User: The target is a DUF2283 domain-containing protein: MQVEYDKKNKQLVIRIPVNDPLEPSASRKTLVVASSHGNKVFNDVQFNGQPLTVGVNAYIKPAAAAA

The starting design is a 94-residue minibinder: SSGLMKKVPFMDKIEIKQLRAIIKKFKKDLKKAKKKSKKAIIKVVEDYDLKLDSQFSMVVGRLKNEGKLTPKLLKRIIRVEDLFVAELVRMAKQ

In silico complex, binder last:
Amino acid sequence: MQVEYDKKNKQLVIRIPVNDPLEPSASRKTLVVASSHGNKVFNDVQFNGQPLTVGVNAYIKPAAAAA
Amino acid sequence: SSGLMKKVPFMDKIEIKQLRAIIKKFKKDLKKAKKKSKKAIIKVVEDYDLKLDSQFSMVVGRLKNEGKLTPKLLKRIIRVEDLFVAELVRMAKQ
């Protein structure tokens, strides 16, 4: 996962690989599209002189049992 | 309640704060939904079931990355997630 701080536009830019195939969560309640697998510290990304901590979990609902 | 928070010794301080925030937001959204309809209540419970699963999945990911995830611990984490969901359902029925 890559994180950039665009200070000019007041935006965080997060680039994270999409899972292929999609990964069911351990409980199987979600299909995980992309995940940082926990909070990550980015020492090379500073906000007000402090390293940024970022966690991302992008998911969808599992499809109903095959139609 | 505070009893369920005793069942997450595997969470770090940030994760506990995030879990508490999820539950706090659930209570607010549930209060609004109770003023609308039974359908709205069901939607809120379903939405937060997925938000809890997302939170617990992130915890599992961290423990796996730290080399701390055993099959026994994983089974416990899944069971605890189910306990939190049961608590959401209980609050929705009040």
């Amino acid at each position: 996962m890559q994180v950039e701080y665009d200070k000019k536009n007041k935006q965080l830019v997060i680039r994270i690989p999409v899972n292929d195939p999609l990964e069911p969560s351990a409980s199987r309640k979600t299909l995980v599209v992309a995940s940082s697998h926990g909070n990550k510290v980015f020492n090379d990304v500073q906000f007000n002189g402090q390293p940024l901590t970022v966690g991302v979990n992008a998911y969808i609902k599992p499809a109903a049992a095959a139609a | 309640s505070s009893g369920l928070m005793k069942k997450v010794p595997f969470m770090d301080k940030i994760e506990i704060k995030q879990l508490r925030a999820i539950i706090k937001k659930f209570k607010k959204d549930l209060k609004k939904a109770k003023k609308k309809s039974k359908k709205a209540i069901i939607k809120v419970v379903e939405d937060y079931d997925l938000k809890l699963d997302s939170q617990f999945s992130m915890v599992v990911g961290r423990l796996k990355n730290e080399g701390k995830l055993t099959p026994k611990l994983l089974k416990r984490i899944i069971r605890v997630e189910d306990l939190f969901v049961a608590e959401l359902v209980r609050m929705a029925k009040q």

Where does it sit on the target?

Model: Its helix 3 lies across the target's strands and adjoining loops. Binder S54 and M58 meet the strand surface around target G55, N57 and Y59. Binder D49 and D53, with E81 and D82 from helix 4, face the target loop running from S25 to T30, while binder R62 and N65 reach target H37. All structures and outcomes here are computed, so each verdict reflects a prediction and not a measurement.

User: Should I14L go into the affinity-maturation round?

Model: Yes; it is predicted to boost binding. In helix 2, binder I14 only grazes target N39, whereas leucine settles against it. Leucine branches farther from the backbone, which may suit both the helix and the reach to that loop. Binder E81 also gains a hydrogen bond to target S27. This variant becomes the baseline.

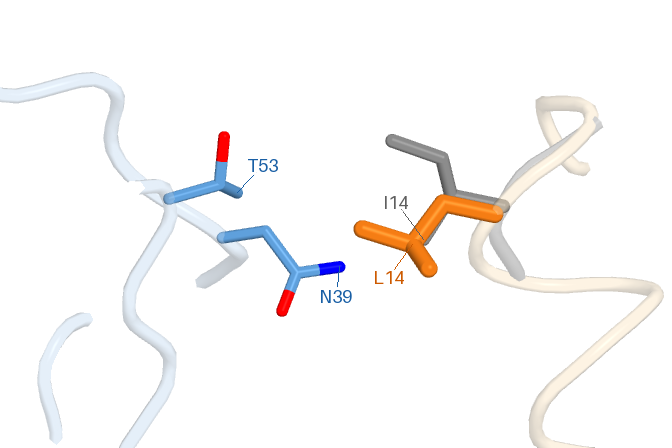
I14L is shown near target N39 and T53, with the old side chain gray, the new one orange and target residues blue. Here and below, any dashes link polar atoms that lie close in one sampled model; the text counts only contacts that most of the models share.

User: Will the target be bound less tightly after E81A?

Model: No, about equally tightly, according to the prediction. Binder E81 has a salt bridge with target K29 as well as its bond to S27, and alanine keeps neither. Other acidic binder residues near K29, such as D49, may make the loss affordable. The baseline keeps E81.

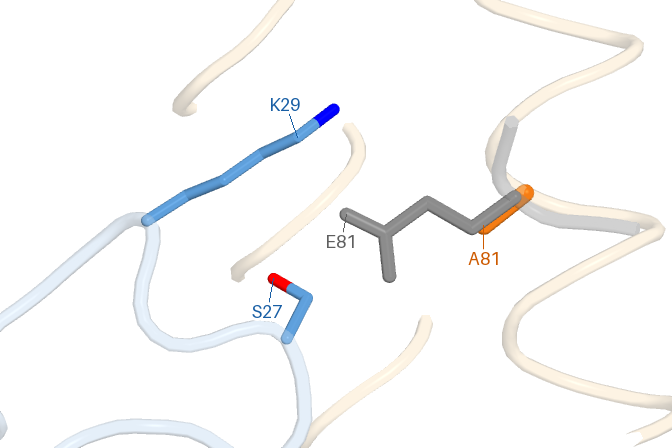
E81A is shown with target S27 and K29.

User: Would R79A tighten or loosen the grip on the target?

Model: Likely neither; computed binding is about the same. Neither arginine nor alanine makes a lasting contact with the target from this helix 4 position, which fits the lack of effect. The baseline is unchanged.

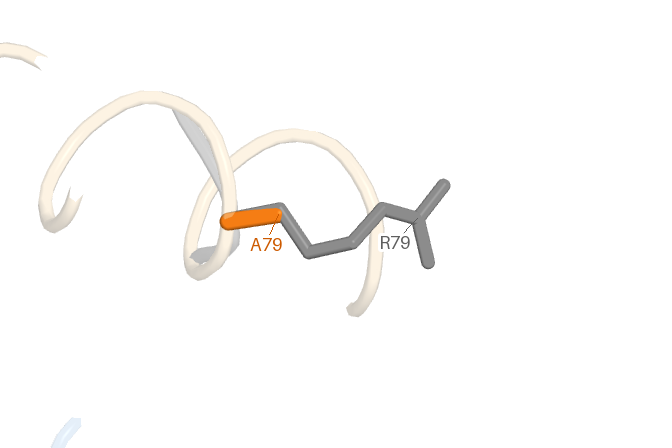
R79A is shown with no target residue near enough to draw.

User: Does D49E/D53N/I78V belong in the maturation round?

Model: No; it is expected to undermine binding. Binder E49 still rests against target K29 but loses the salt bridge. Binder N53 preserves the hydrogen bonds to target S25, S27 and T30, though without aspartate's charge. Binder V78 touches target S27 as well as A26, and binder L50 slips off target T30. Poorer charge pairing around K29 is a plausible cause, but the replacements cannot be judged separately. None is carried forward.

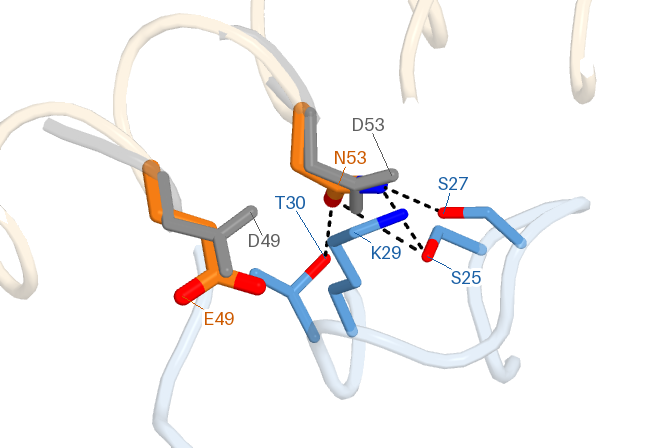
D53N and D49E are shown with target S25, S27, K29 and T30.

User: Will the target be held less tightly after L50Y/S57N/R62A?

Model: No, more tightly, as modelled. Binder S57 only brushes target S25, while the longer asparagine lies against it and hydrogen bonds to the backbone of target A26 and to the target's own N57. Binder Y50 gives up leucine's contact with target K29 but keeps T30, Y59 and K61, where a ring can lie along aromatic and aliphatic surfaces. Binder A62 retains the backbone bond to target H37, which needs no arginine side chain.

The new hydrogen bonds are an attractive explanation, though this variant alone cannot assign the credit. All three replacements enter the baseline.

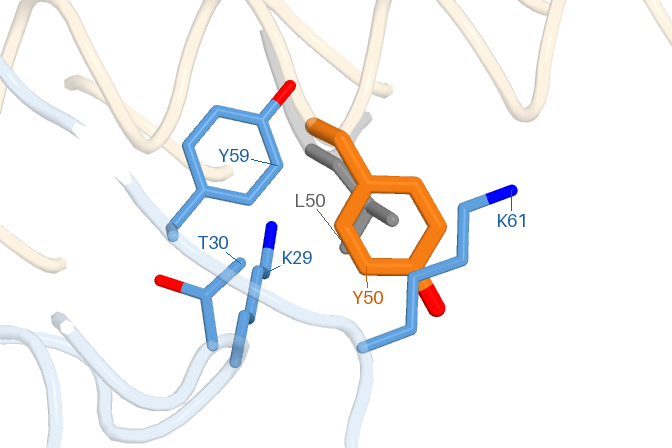
L50Y is shown with target K29, T30, Y59 and K61.

User: Would N65E tighten or loosen the grip?

Model: Tighten it, the prediction says. Binder N65, on helix 3, hydrogen bonds to the backbone of target H37. Glutamate instead lies against that histidine, hydrogen bonds to it and forms a salt bridge with target K40. Its extra length and negative charge seem well matched to this basic patch. Elsewhere, binder D49 regains close contact with target K29 and binder E81 its bond to target S27, while binder M58 and I78 lose some packing. E65 joins the baseline.

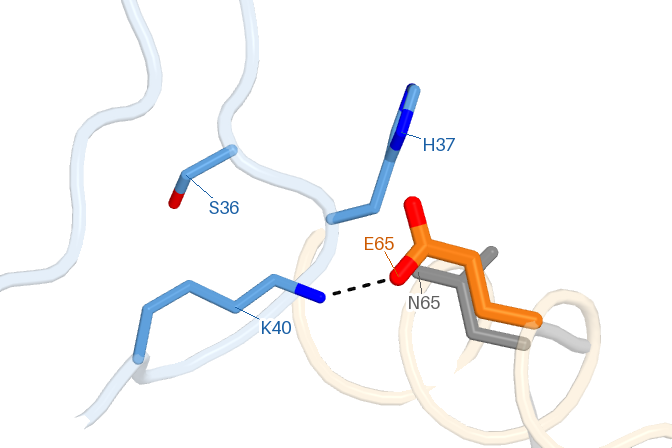
N65E is shown with target S36, H37 and K40.

User: Should A62Y be taken into affinity maturation?

Model: No; it is predicted to weaken binding. Tyrosine makes the same backbone-to-backbone hydrogen bond with target H37 as alanine, and its ring adds no steady contact. The contacts do not explain the decline. The baseline keeps A62.

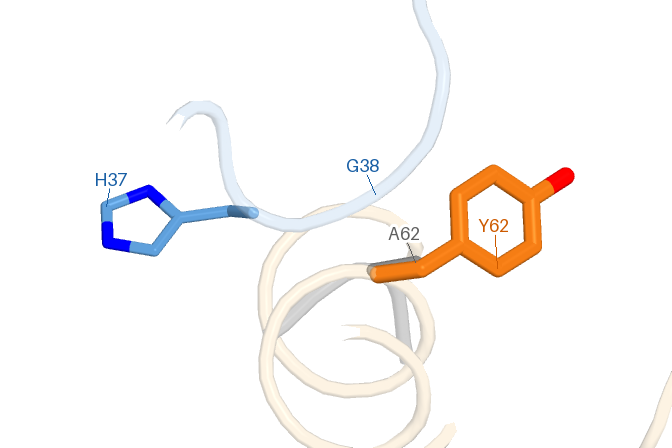
A62Y is shown with target H37 and G38.

User: Will the target be bound less tightly after A62G?

Model: Yes, less tightly in the prediction. The backbone bond to target H37 again survives, so the cause may lie within the binder: glycine is flexible and supports a helix less well than alanine. A62 stays.

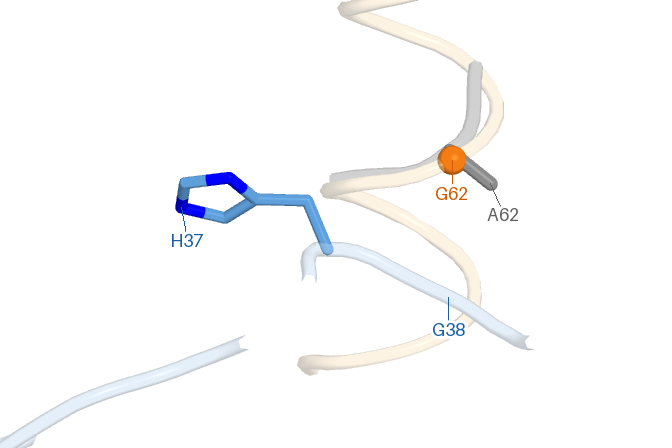
A62G is shown beside target H37 and G38.

User: Would D49S/Y50L/N57Y tighten or loosen the hold on the target?

Model: It is expected to loosen it. Binder S49 loses the salt bridge and hardly reaches target K29, while L50 returns to the contacts it has in the starting design. Binder Y57 spreads over target E23, S25, V32, S35 and H37 and hydrogen bonds to E23, but gives up the bonds to target A26 and N57. Binder E65 also loses its hold on target H37.

The broader footprint may be a poor trade for well-placed polar contacts, though any of the three replacements could contribute. The baseline stands.

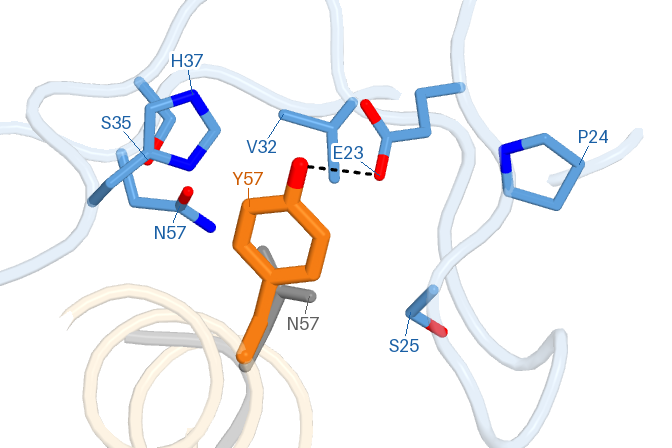
N57Y is shown with target residues including E23, S25, V32, S35, H37 and N57.

User: Should E81G go into the maturation round?

Model: No; it is predicted to undermine binding severely. Glycine loses the hydrogen bond to target S27 and the salt bridge with target K29, although binder D82 picks up a bridge to that lysine. Alanine loses the same contacts with little effect, so their loss alone is an incomplete explanation. Glycine may destabilize helix 4, or E81 may matter more in this baseline than in the earlier one. E81 is retained.

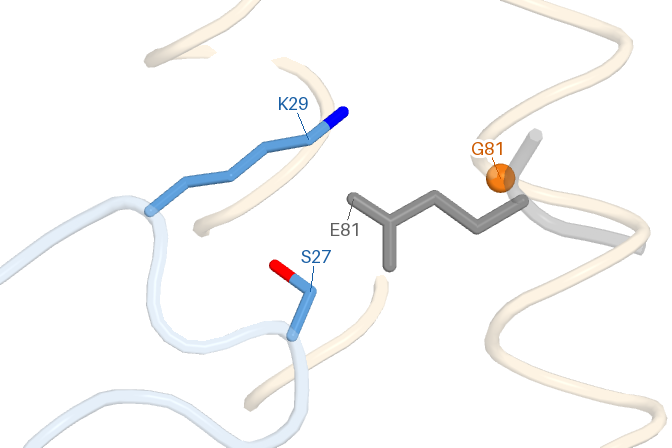
E81G is shown with target S27 and K29.

User: Will the target be held less tightly with Y50M?

Model: Yes, modelled binding is weaker. Methionine still meets target Y59 and K61 but no longer T30, and the hydrogen bond between binder N57 and target N57 disappears. A rigid ring may seat helix 3 better than a flexible chain does. The baseline keeps Y50.

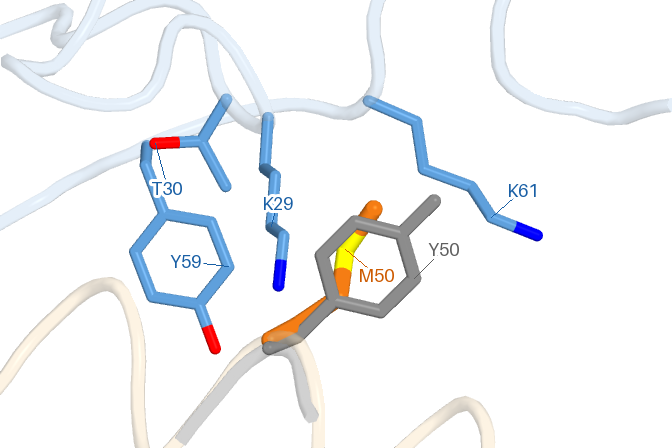
Y50M is shown with target K29, T30, Y59 and K61.

User: Would N57D in the binder tighten or loosen the grip?

Model: Probably neither; the prediction is about level. Aspartate has nearly the shape of asparagine, and it keeps the contact with target S25 and the hydrogen bonds to target A26 and N57. That suggests size and hydrogen-bonding geometry matter more here than charge. The baseline stays with asparagine.

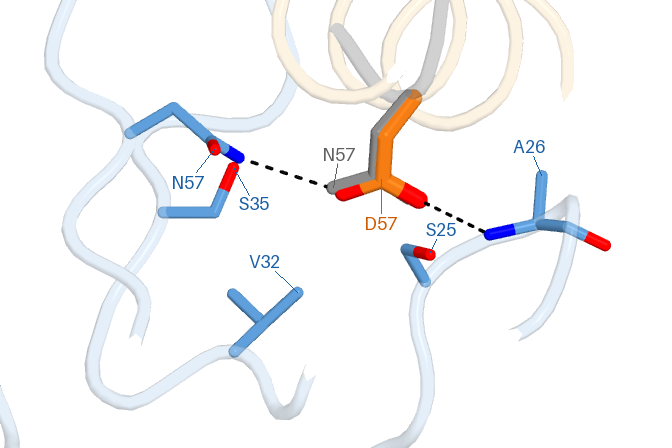
Binder N57D is shown with target S25, A26, V32, S35 and N57.

User: Is S54Q one for affinity maturation?

Model: No; computed binding falls sharply. Binder S54 hydrogen bonds to target N57 while tucked against target Y59. Glutamine keeps the Y59 contact but loses the bond. It is polar too, but is probably too long to place its amide where the small hydroxyl sits, between the helix and the strand. S54 remains.

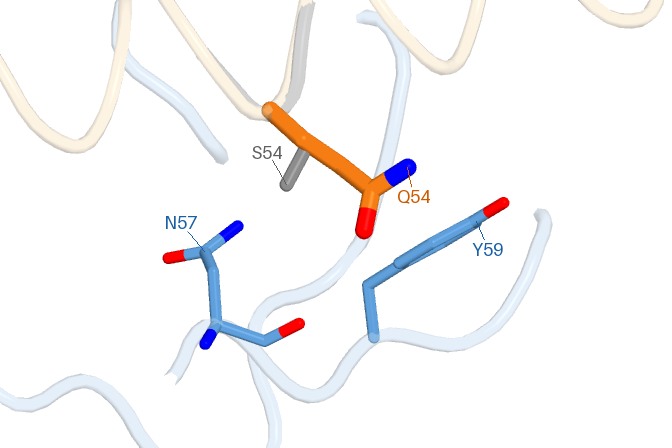
S54Q is shown with target N57 and Y59.

User: Will the target be bound less tightly after binder N57S?

Model: Yes, it is expected to be bound less tightly. Returning to serine removes the hydrogen bonds to target A26 and N57, leaving only glancing contact with target S25 and N57. Because this reversal is made alone, it supports the idea that asparagine contributes to the gain from L50Y/S57N/R62A, probably by spanning a gap that serine cannot. The baseline keeps N57.

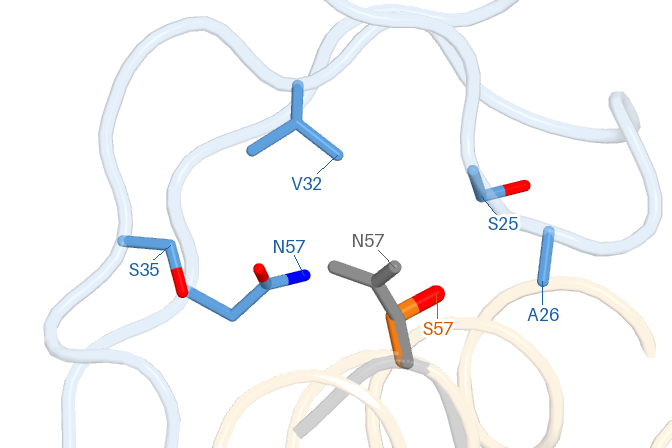
Binder N57S is shown with target S25, A26, V32, S35 and N57.

User: Would M58Y tighten or loosen the grip on the target?

Model: Loosen it greatly, by the prediction. Binder M58 lies over target G38, G55, V56 and N57, where the glycines leave a surface that a flexible, unbranched side chain can follow closely. With tyrosine, the binder cannot be placed reliably on the target, so there are no new contacts to interpret. The ring may simply be too bulky and rigid for the space. M58 stays.

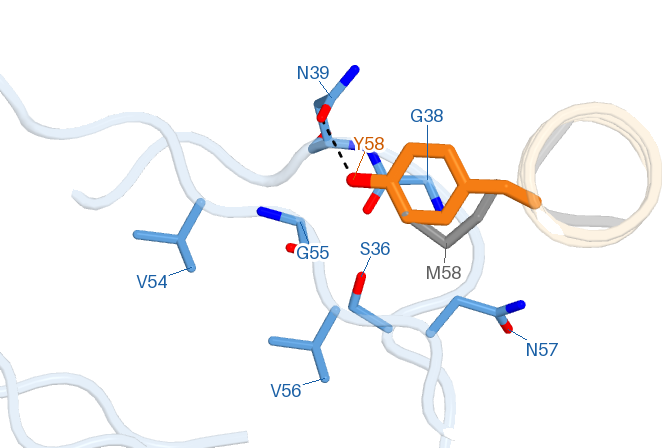
M58Y is shown with target residues including G38, G55, V56 and N57.

User: Should L14E/D49L/S54I go into the affinity-maturation round?

Model: No; it is predicted to damage binding badly. In the baseline, binder L14 rests on target N39, binder D49 pairs with target K29, and binder S54 hydrogen bonds to target N57. The variant's arrangement on the target is too uncertain to describe. Leucine cannot form the salt bridge, isoleucine lacks the hydroxyl, and glutamate puts a charge in place of a nonpolar contact. The S54Q result makes position 54 a suspect, but the blame cannot be isolated. The baseline is unchanged.

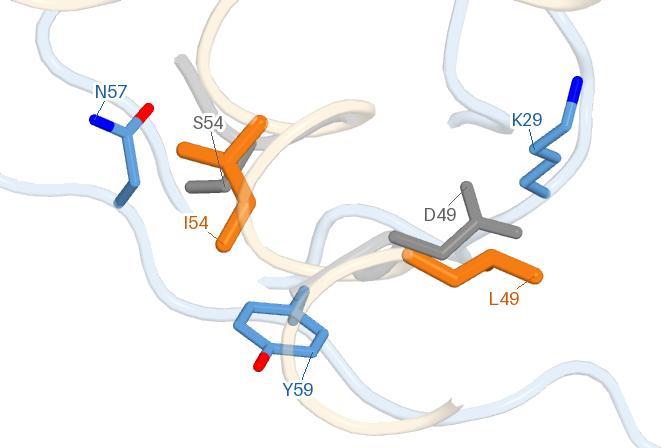
S54I and D49L are shown with target K29, N57 and Y59.

User: Which design comes out best overall?

Model: The one carrying I14L/L50Y/S57N/R62A/N65E, which is predicted to bind far better than the starting design and has a confidently modelled interface. Its sequence is: SSGLMKKVPFMDKLEIKQLRAIIKKFKKDLKKAKKKSKKAIIKVVEDYDYKLDSQFNMVVGALKEEGKLTPKLLKRIIRVEDLFVAELVRMAKQ

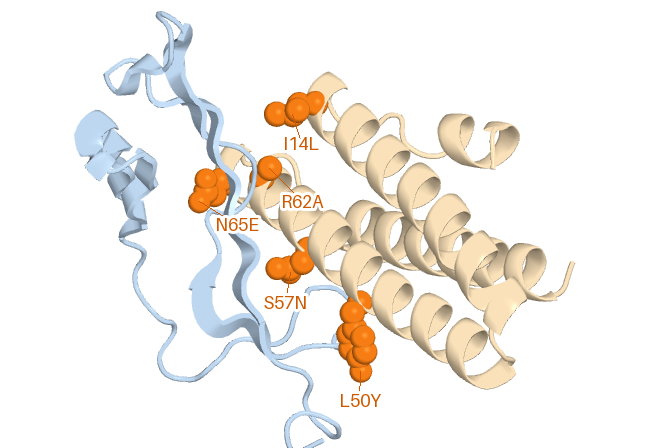
The final complex is shown with the target pale blue, the binder pale orange and the side chains that differ from the start as orange spheres.

User: What does this target want from a binder?

Model: The predictions favor a helix whose central side chains closely fit the target's strands. That means a small hydroxyl at binder position 54 for target N57, and a flexible methionine at 58 over target G38 and G55. Binder position 57 does best with asparagine or aspartate, linking target A26 and N57. At binder position 50, tyrosine is favored over methionine against target T30, Y59 and K61.

Around that center, the predictions favor acidic residues facing the target's lysines: binder D49 and D53 at the K29 loop, though their evidence comes only from combined replacements, and binder E65 beside target H37 and K40. Leucine at binder position 14 adds packing on target N39, and alanine at 62 does better than tyrosine or glycine. Binder positions 79 and 81 tolerate alanine, at least in an early baseline.

The predictions argue against larger side chains at binder position 54, tyrosine at 58, shortening 57 to serine, and glycine at the helical positions 62 and 81.